Point mutations in a minibinder designed against acyl carrier protein

The target was acyl carrier protein from Sandarakinorhabdus.

Target sequence: MTLIDQIRDVFLTELGIPEEEFAPTLAYGAIPEWDSASHMVIVTALEERFGIMFESDELVELSTVARIEEALKAKGVEDGGAA

Starting binder sequence: SIDYRAIARRMIQVAEKLKERLGPDDPLYRQIEALITLLRDFLAEDDDDLDEEVKKELQRIFDSLVAILIQVAAQ

Computed backbone of the complex, before any changes:
Amino acid sequence: MTLIDQIRDVFLTELGIPEEEFAPTLAYGAIPEWDSASHMVIVTALEERFGIMFESDELVELSTVARIEEALKAKGVEDGGAA
Amino acid sequence: SIDYRAIARRMIQVAEKLKERLGPDDPLYRQIEALITLLRDFLAEDDDDLDEEVKKELQRIFDSLVAILIQVAAQ
Repeated sequence: MTLIDQIRDVFLTELGIPEEEFAPTLAYGAIPEWDSASHMVIVTALEERFGIMFESDELVELSTVARIEEALKAKGVEDGGAA
Repeated sequence: SIDYRAIARRMIQVAEKLKERLGPDDPLYRQIEALITLLRDFLAEDDDDLDEEVKKELQRIFDSLVAILIQVAAQ
């Protein structure tokens, strides 16, 4: 699975949204399912899935799916290698 | 399940860093302090069961902090 596929899985699982709502441009607050509490659930799920921890000042940068992918790459997370 | 206490502790850490970035002359500084106080009051309570009204109140506090975070990041 690619990195974006794994991020999608977290979003679909934790937010309970249809696949059609997920896109790299999806932003915090653009859909009601992605709110402040679910934002922290997403962050925690990503940390658990990838074995990383976001710093407090990094959380401000996680405002879109695309930015989340960039932040994960910056932490050394790569595609799952299967792709 | 959502661990609201863990979220609140992490949001306090984030908010303290945001205060440091903004400085005490920024109007948002006092707003952030008020939100931190509410979260600390919640964490100080010795009640493990959260009713829906408490969850809704926490949601509003988290909403306010995240909104400030996003506003500041867009500058």

All structures and binding outcomes described here were computed predictions, and none was measured.

With methionine in place of Ile7, in the binder's first helix, predicted binding strength shrank relative to the starting design, which remained the reference (the best design so far). Ile7 had rested against target Met40. The variant could not be placed reliably on the target, so its contacts offered no explanation.

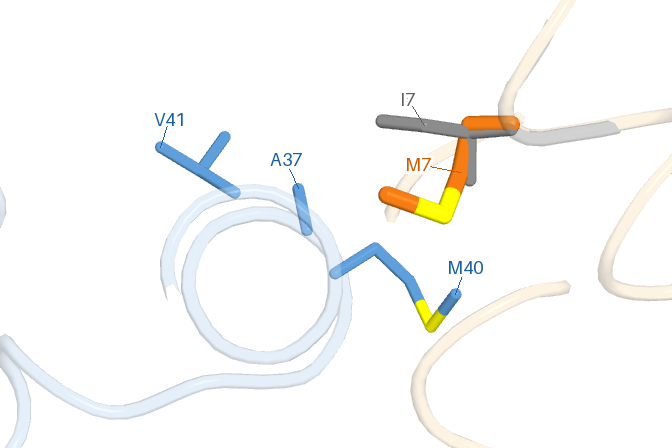
Methionine (orange) in place of Ile7 (gray), overlaid on the earlier pose, with target Ala37, Met40 and Val41 (blue). The close-ups each come from a single predicted structure, whose polar contacts are dashed; the text counts only contacts that most of the models share.

Leucine in place of Arg10 gave a far looser predicted binder than the reference. From the first helix, the arginine had touched target Met40, formed a salt bridge with target Glu47 and hydrogen-bonded to the backbone of target Phe54. Leucine can form neither polar interaction, which probably explains why no dependable binding mode emerged.

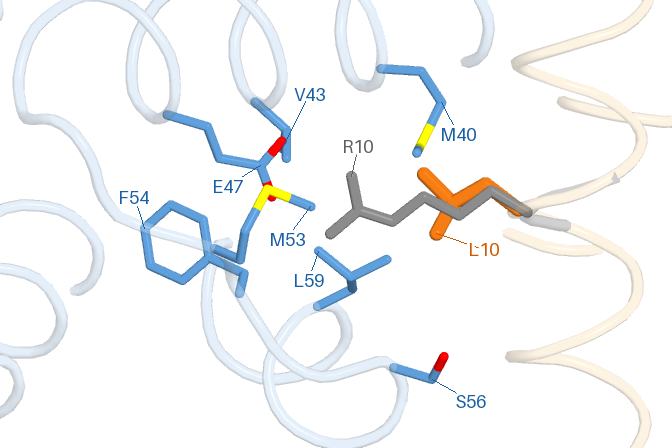
Leucine in place of Arg10, overlaid on the earlier pose, with target Met40, Glu47 and Phe54.

Our calculations indicated that valine in place of Ile70 was roughly neutral toward complex formation, and the reference was kept. Ile70, in the third helix, had leaned on target Tyr28, whereas the shorter valine made no lasting contact. That interaction apparently contributed little.

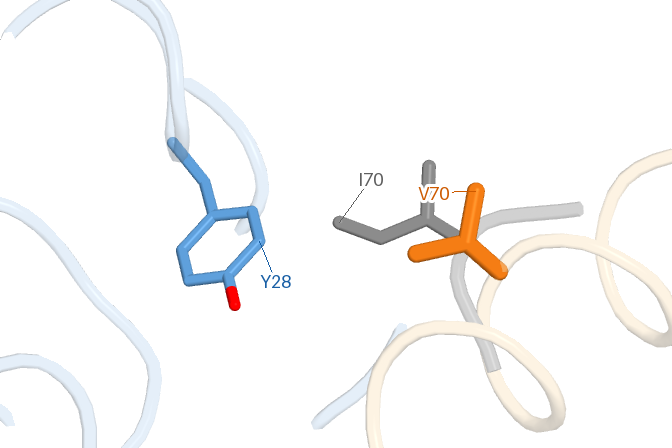
Valine in place of Ile70, with target Tyr28.

For predicted binding, glutamine in place of Val14 was detrimental. Val14 had sat against target Ser56, and the variant's position on the target was uncertain. This first-helix site may have had little room for a longer side chain.

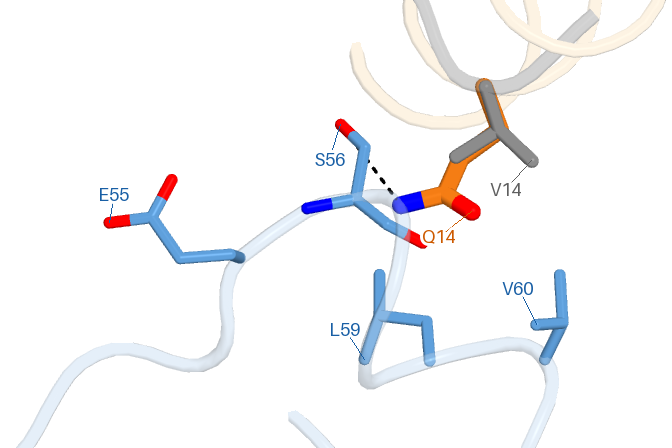
Glutamine in place of Val14, with target Glu55, Ser56, Leu59 and Val60.

Introduced into the first helix, phenylalanine in place of Met11 was a large improvement for predicted binding, and this design became the reference. The ring kept the methionine's contact with target Met40 and also reached target Ser36. Elsewhere, binder Val14 gained contact with target Leu59, while binder Asp63 lost a backbone hydrogen bond with target Ser36. A broad, rigid ring plausibly covered this surface better than a flexible chain.

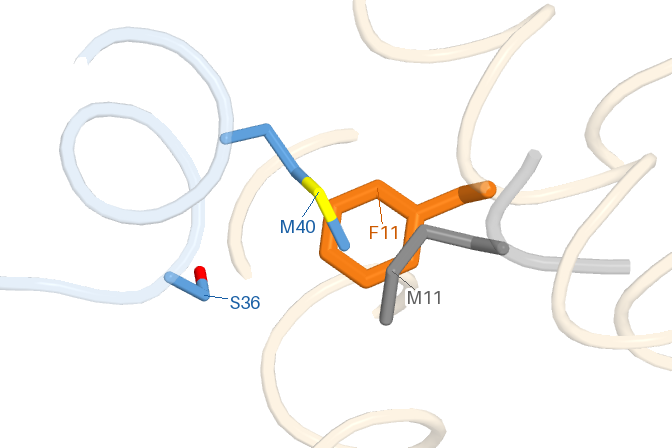
Phenylalanine in place of Met11, with target Ser36 and Met40.

For the design with phenylalanine in place of Gln59, predicted binding strength fell sharply. The third-helix glutamine had hydrogen-bonded to target Ser36, which a phenyl ring cannot do in the same way. No reliable complex was obtained, consistent with a need for a polar partner there.

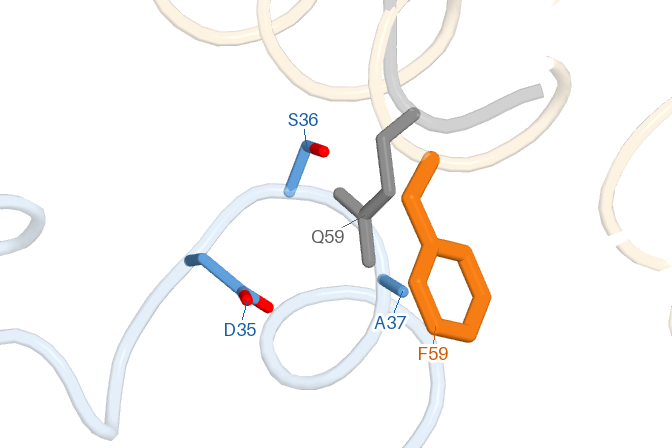
Phenylalanine in place of Gln59, with target Asp35, Ser36 and Ala37.

Phenylalanine in place of Val66 was evaluated next, and the result was a far tighter predicted binder that replaced the reference. From the third helix, valine had reached only target Tyr28 and Ser36. The ring also met target His39, Met40 and Val60, and binder Asp63 regained its backbone hydrogen bond with target Ser36. Valine was possibly too short for this site, or its branching too close to the backbone.

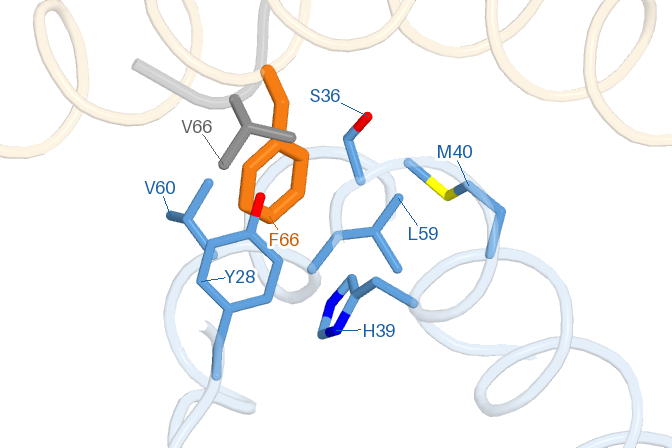
Phenylalanine in place of Val66, with target Tyr28, Ser36, His39, Met40 and Val60.

The calculations indicated that leucine in place of Asp63 strongly disfavored complex formation. This third-helix aspartate had held target Ser36 through backbone and side-chain hydrogen bonds. Leucine is similar in size but its side chain cannot accept such bonds, a likely reason that the variant found no well-defined position on the target.

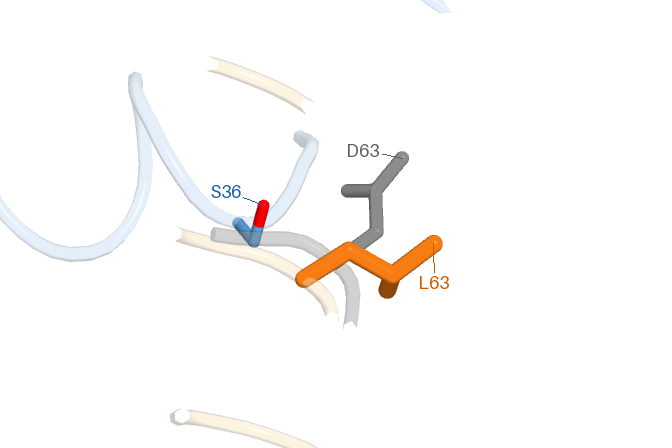
Leucine in place of Asp63, with target Ser36.

For modelled binding, methionine in place of Ile70 was about neutral, and it was not carried forward. In the reference, Ile70 now lay against target Val60, and methionine did the same. Either aliphatic side chain seemed adequate for this hydrophobic contact.

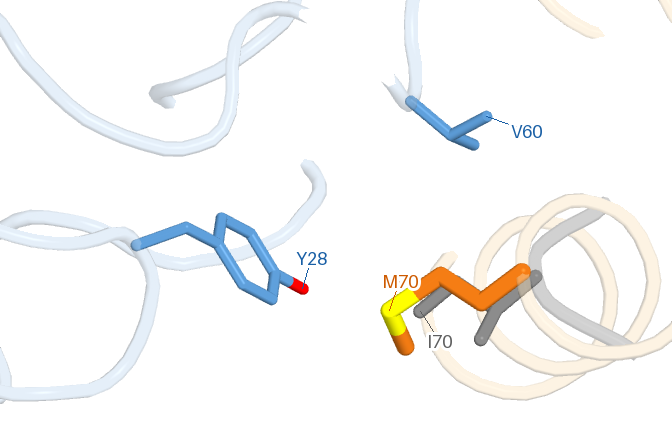
Methionine in place of Ile70, with target Tyr28 and Val60.

Introduced into the reference, tyrosine in place of Asp63 was a major setback for predicted binding. Tyrosine only grazed target Ser36, and the aspartate's hydrogen bonds were gone. Binder Ile7 also parted from target Ala37 and Val41, and binder Lys17 from target Ser56. The bulky ring may thus have both removed a polar anchor and disturbed the seating of the first helix.

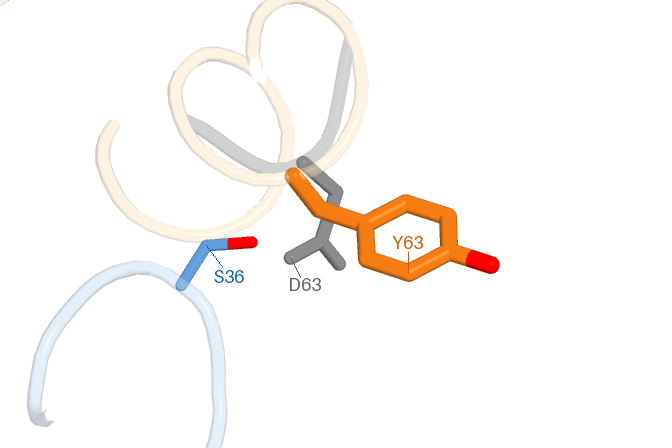
Tyrosine in place of Asp63, with target Ser36.

With glutamine in place of Phe66, predicted binding strength persisted at about the same level, and the reference retained phenylalanine. Glutamine touched target Tyr28 and Ser36 but gave up His39, Met40 and Val60, and binder Leu69 also left target Val60. New contacts may have compensated, as binder Arg10 reached target Leu59 and binder Leu18 reached target Asp57 and Val60. An aromatic ring was evidently not essential here.

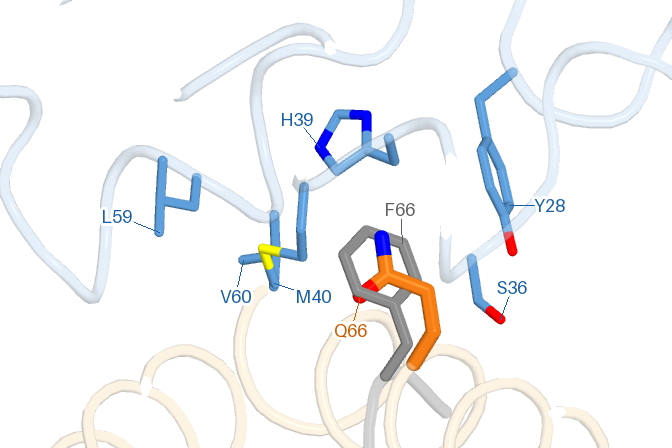
Glutamine in place of Phe66, with target Tyr28, Ser36, His39, Met40 and Val60.

Leucine in place of Val14 yielded a looser predicted binder than the reference. It preserved the valine's contacts with target Ser56 and Leu59 and added target Met40, so more contact brought no benefit. Since polar glutamine and nonpolar leucine both fared worse, size was a likelier cause than polarity.

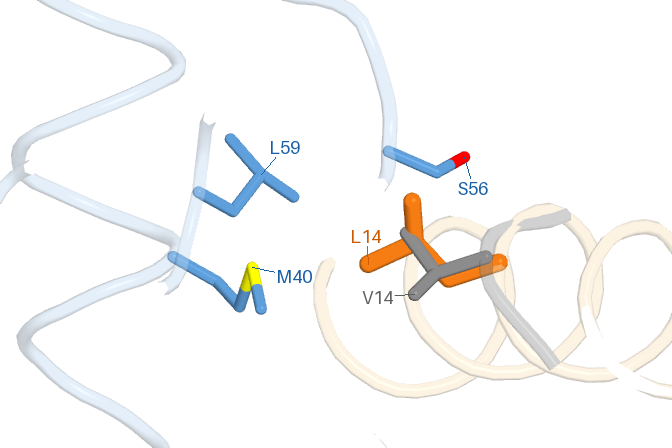
Leucine in place of Val14, with target Met40, Ser56 and Leu59.

Our calculations showed that proline in place of Leu69 heavily disfavored complex formation. The leucine's contact with target Val60 vanished and the binder shifted. Binder Phe11 lost target Ser36 and Met40, and binder Ile7 lost target Val41, although binder Arg10 met target Met40 and Leu59 and binder Gln59 hydrogen-bonded to target Tyr28. Proline lacks the amide hydrogen needed within a helix, so it probably distorted the third helix.

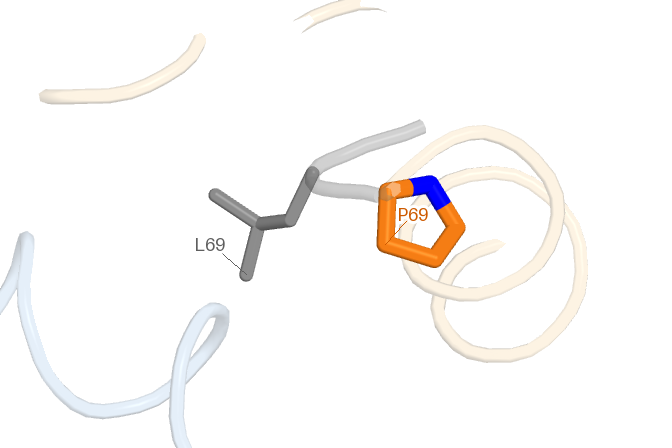
Proline in place of Leu69, with the earlier binder overlaid on the new pose.

For predicted binding, serine in place of Phe11 was highly detrimental. The ring had covered target Ser36 and Met40, whereas serine made no consistent contact. Binder Phe66 also lost target Met40, and binder Ile7 lost target Val41, suggesting that the large side chain had supported the packing around it.

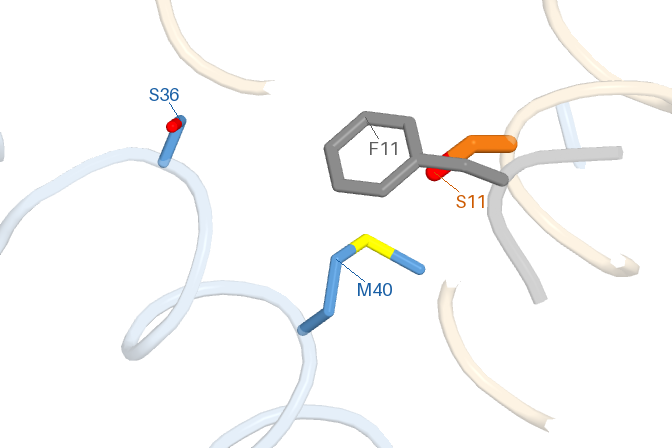
Serine in place of Phe11, with target Ser36 and Met40.

Introduced into the second helix, histidine in place of Tyr29 was an improvement for predicted binding and was carried into the reference. Neither residue made steady contact with the target. Binder Leu18, however, gained contacts with target Ser56, Asp57 and Val60, while binder Leu69 lost target Val60. The effect was presumably indirect, perhaps through altered packing between the binder's helices.

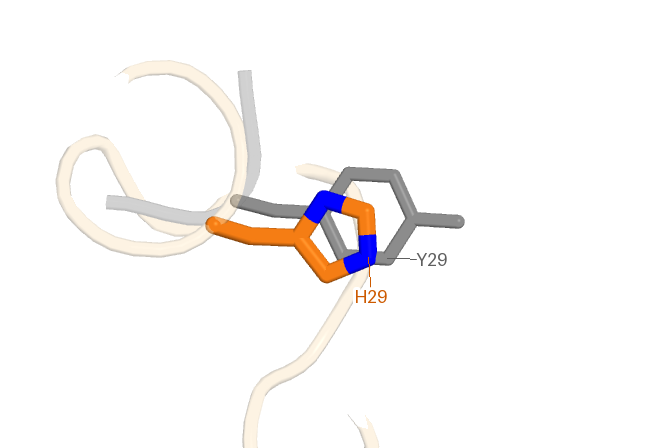
Histidine in place of Tyr29 in the binder.

For the design with leucine in place of Ile7, computed binding strength dropped steeply. Leucine kept the contacts with target Ala37 and Val41 and added Met40. Binder Arg10, Val14 and Leu69 gained target Met40, Leu59 and Val60, respectively, but binder Leu18 lost target Ser56, Asp57 and Val60. Together with the methionine result, this suggested that the shape of isoleucine mattered beyond its hydrophobicity.

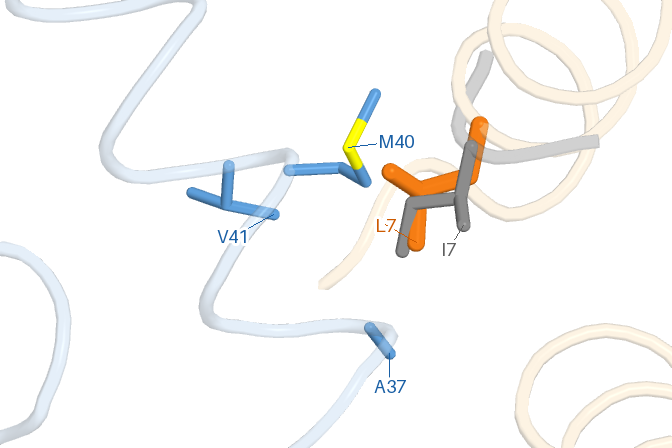
Leucine in place of Ile7, with target Ala37, Met40 and Val41.

When tyrosine in place of Ile70 was evaluated, the predicted binder was far looser than the reference. Both residues touched target Val60. Binder Ile2 and Leu69 gained target Val41 and Val60, respectively, and binder Arg10 hydrogen-bonded to the backbone of target Phe54. However, binder Lys17 and Leu18 left target Ser56, and Leu18 also left target Asp57. A site that had tolerated valine and methionine may have been unable to house a ring without rearrangement.

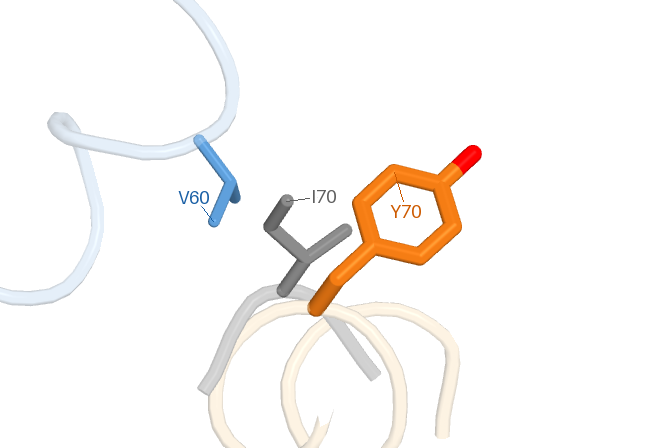
Tyrosine in place of Ile70, with target Val60.

By our calculations, asparagine in place of Asp63 disfavored complex formation. The amide preserved the hydrogen bonds with target Ser36, but binder Gln59 lost its own bond to that serine. A charged carboxylate is generally the stronger acceptor, which could explain why asparagine fell short, though by less than leucine or tyrosine.

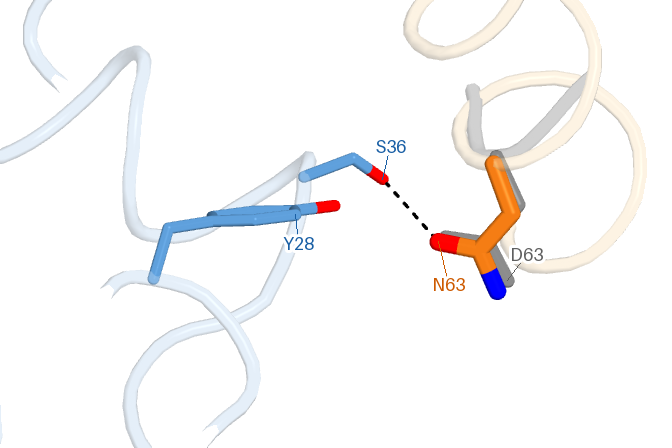
Asparagine in place of Asp63, with target Tyr28 and Ser36.

For modelled binding, leucine in place of Ala73 was very detrimental. The third-helix alanine had fitted against target Asp57 and Glu61, whereas leucine contacted target Val60. Binder Leu69 also gained Val60, while binder Leu18 lost target Ser56, Asp57 and Val60. The larger side chain probably crowded Leu18 away from this patch.

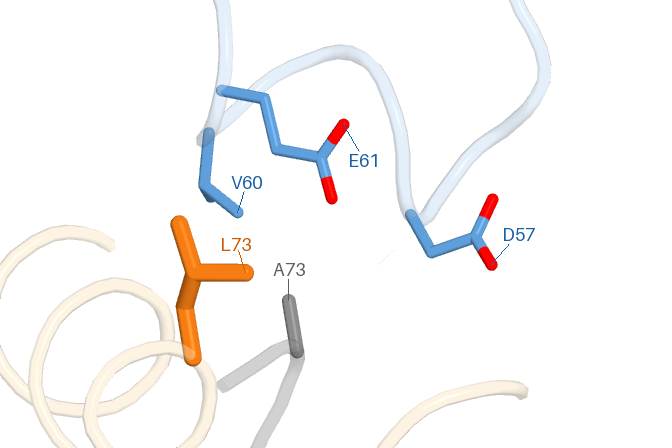
Leucine in place of Ala73, with target Asp57, Val60 and Glu61.

The best design overall combined phenylalanine in place of Met11, phenylalanine in place of Val66 and histidine in place of Tyr29. It was predicted to bind far better than the starting design, and its interface was modelled with confidence.

Final binder sequence: SIDYRAIARRFIQVAEKLKERLGPDDPLHRQIEALITLLRDFLAEDDDDLDEEVKKELQRIFDSLFAILIQVAAQ

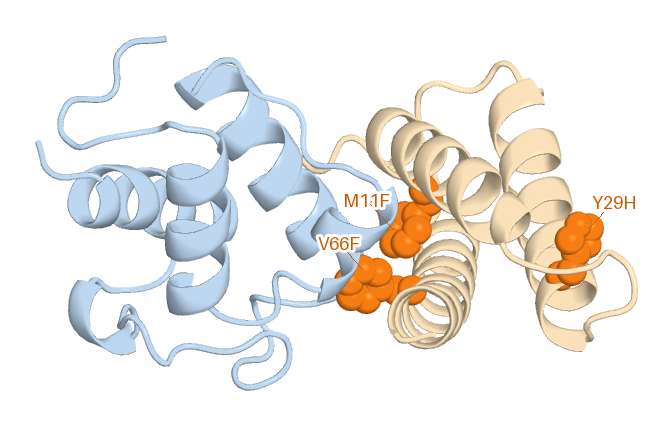
The final complex, with the target pale blue, the binder pale orange and the mutated side chains as orange spheres.

Overall, the predictions favored a binder whose first and third helices combined polar anchors with closely fitted packing. At target Ser36 they preferred hydrogen bonding from binder Gln59 and Asp63, with the carboxylate ahead of its amide. They also favored binder Arg10, which in the final complex paired with target Glu47 and hydrogen-bonded to target Thr44. Around target Ser36 and Met40, they favored phenylalanine at binder positions 11 and 66, although glutamine served about equally at 66.

The predictions further favored isoleucine at binder position 7, compact valine at 14, alanine at 73 and an aliphatic residue at 70. Histidine at binder position 29 helped without steady target contact. In the final design, binder Leu18 lay against target Ser56, Asp57 and Val60, and binder Arg21 formed a salt bridge with target Asp57, though neither binder residue was mutated. The predictions argued against hydrophobic replacements for the polar anchors, a small polar residue at binder position 11, extra bulk at 14 or 73, tyrosine at 70 and proline within the third helix.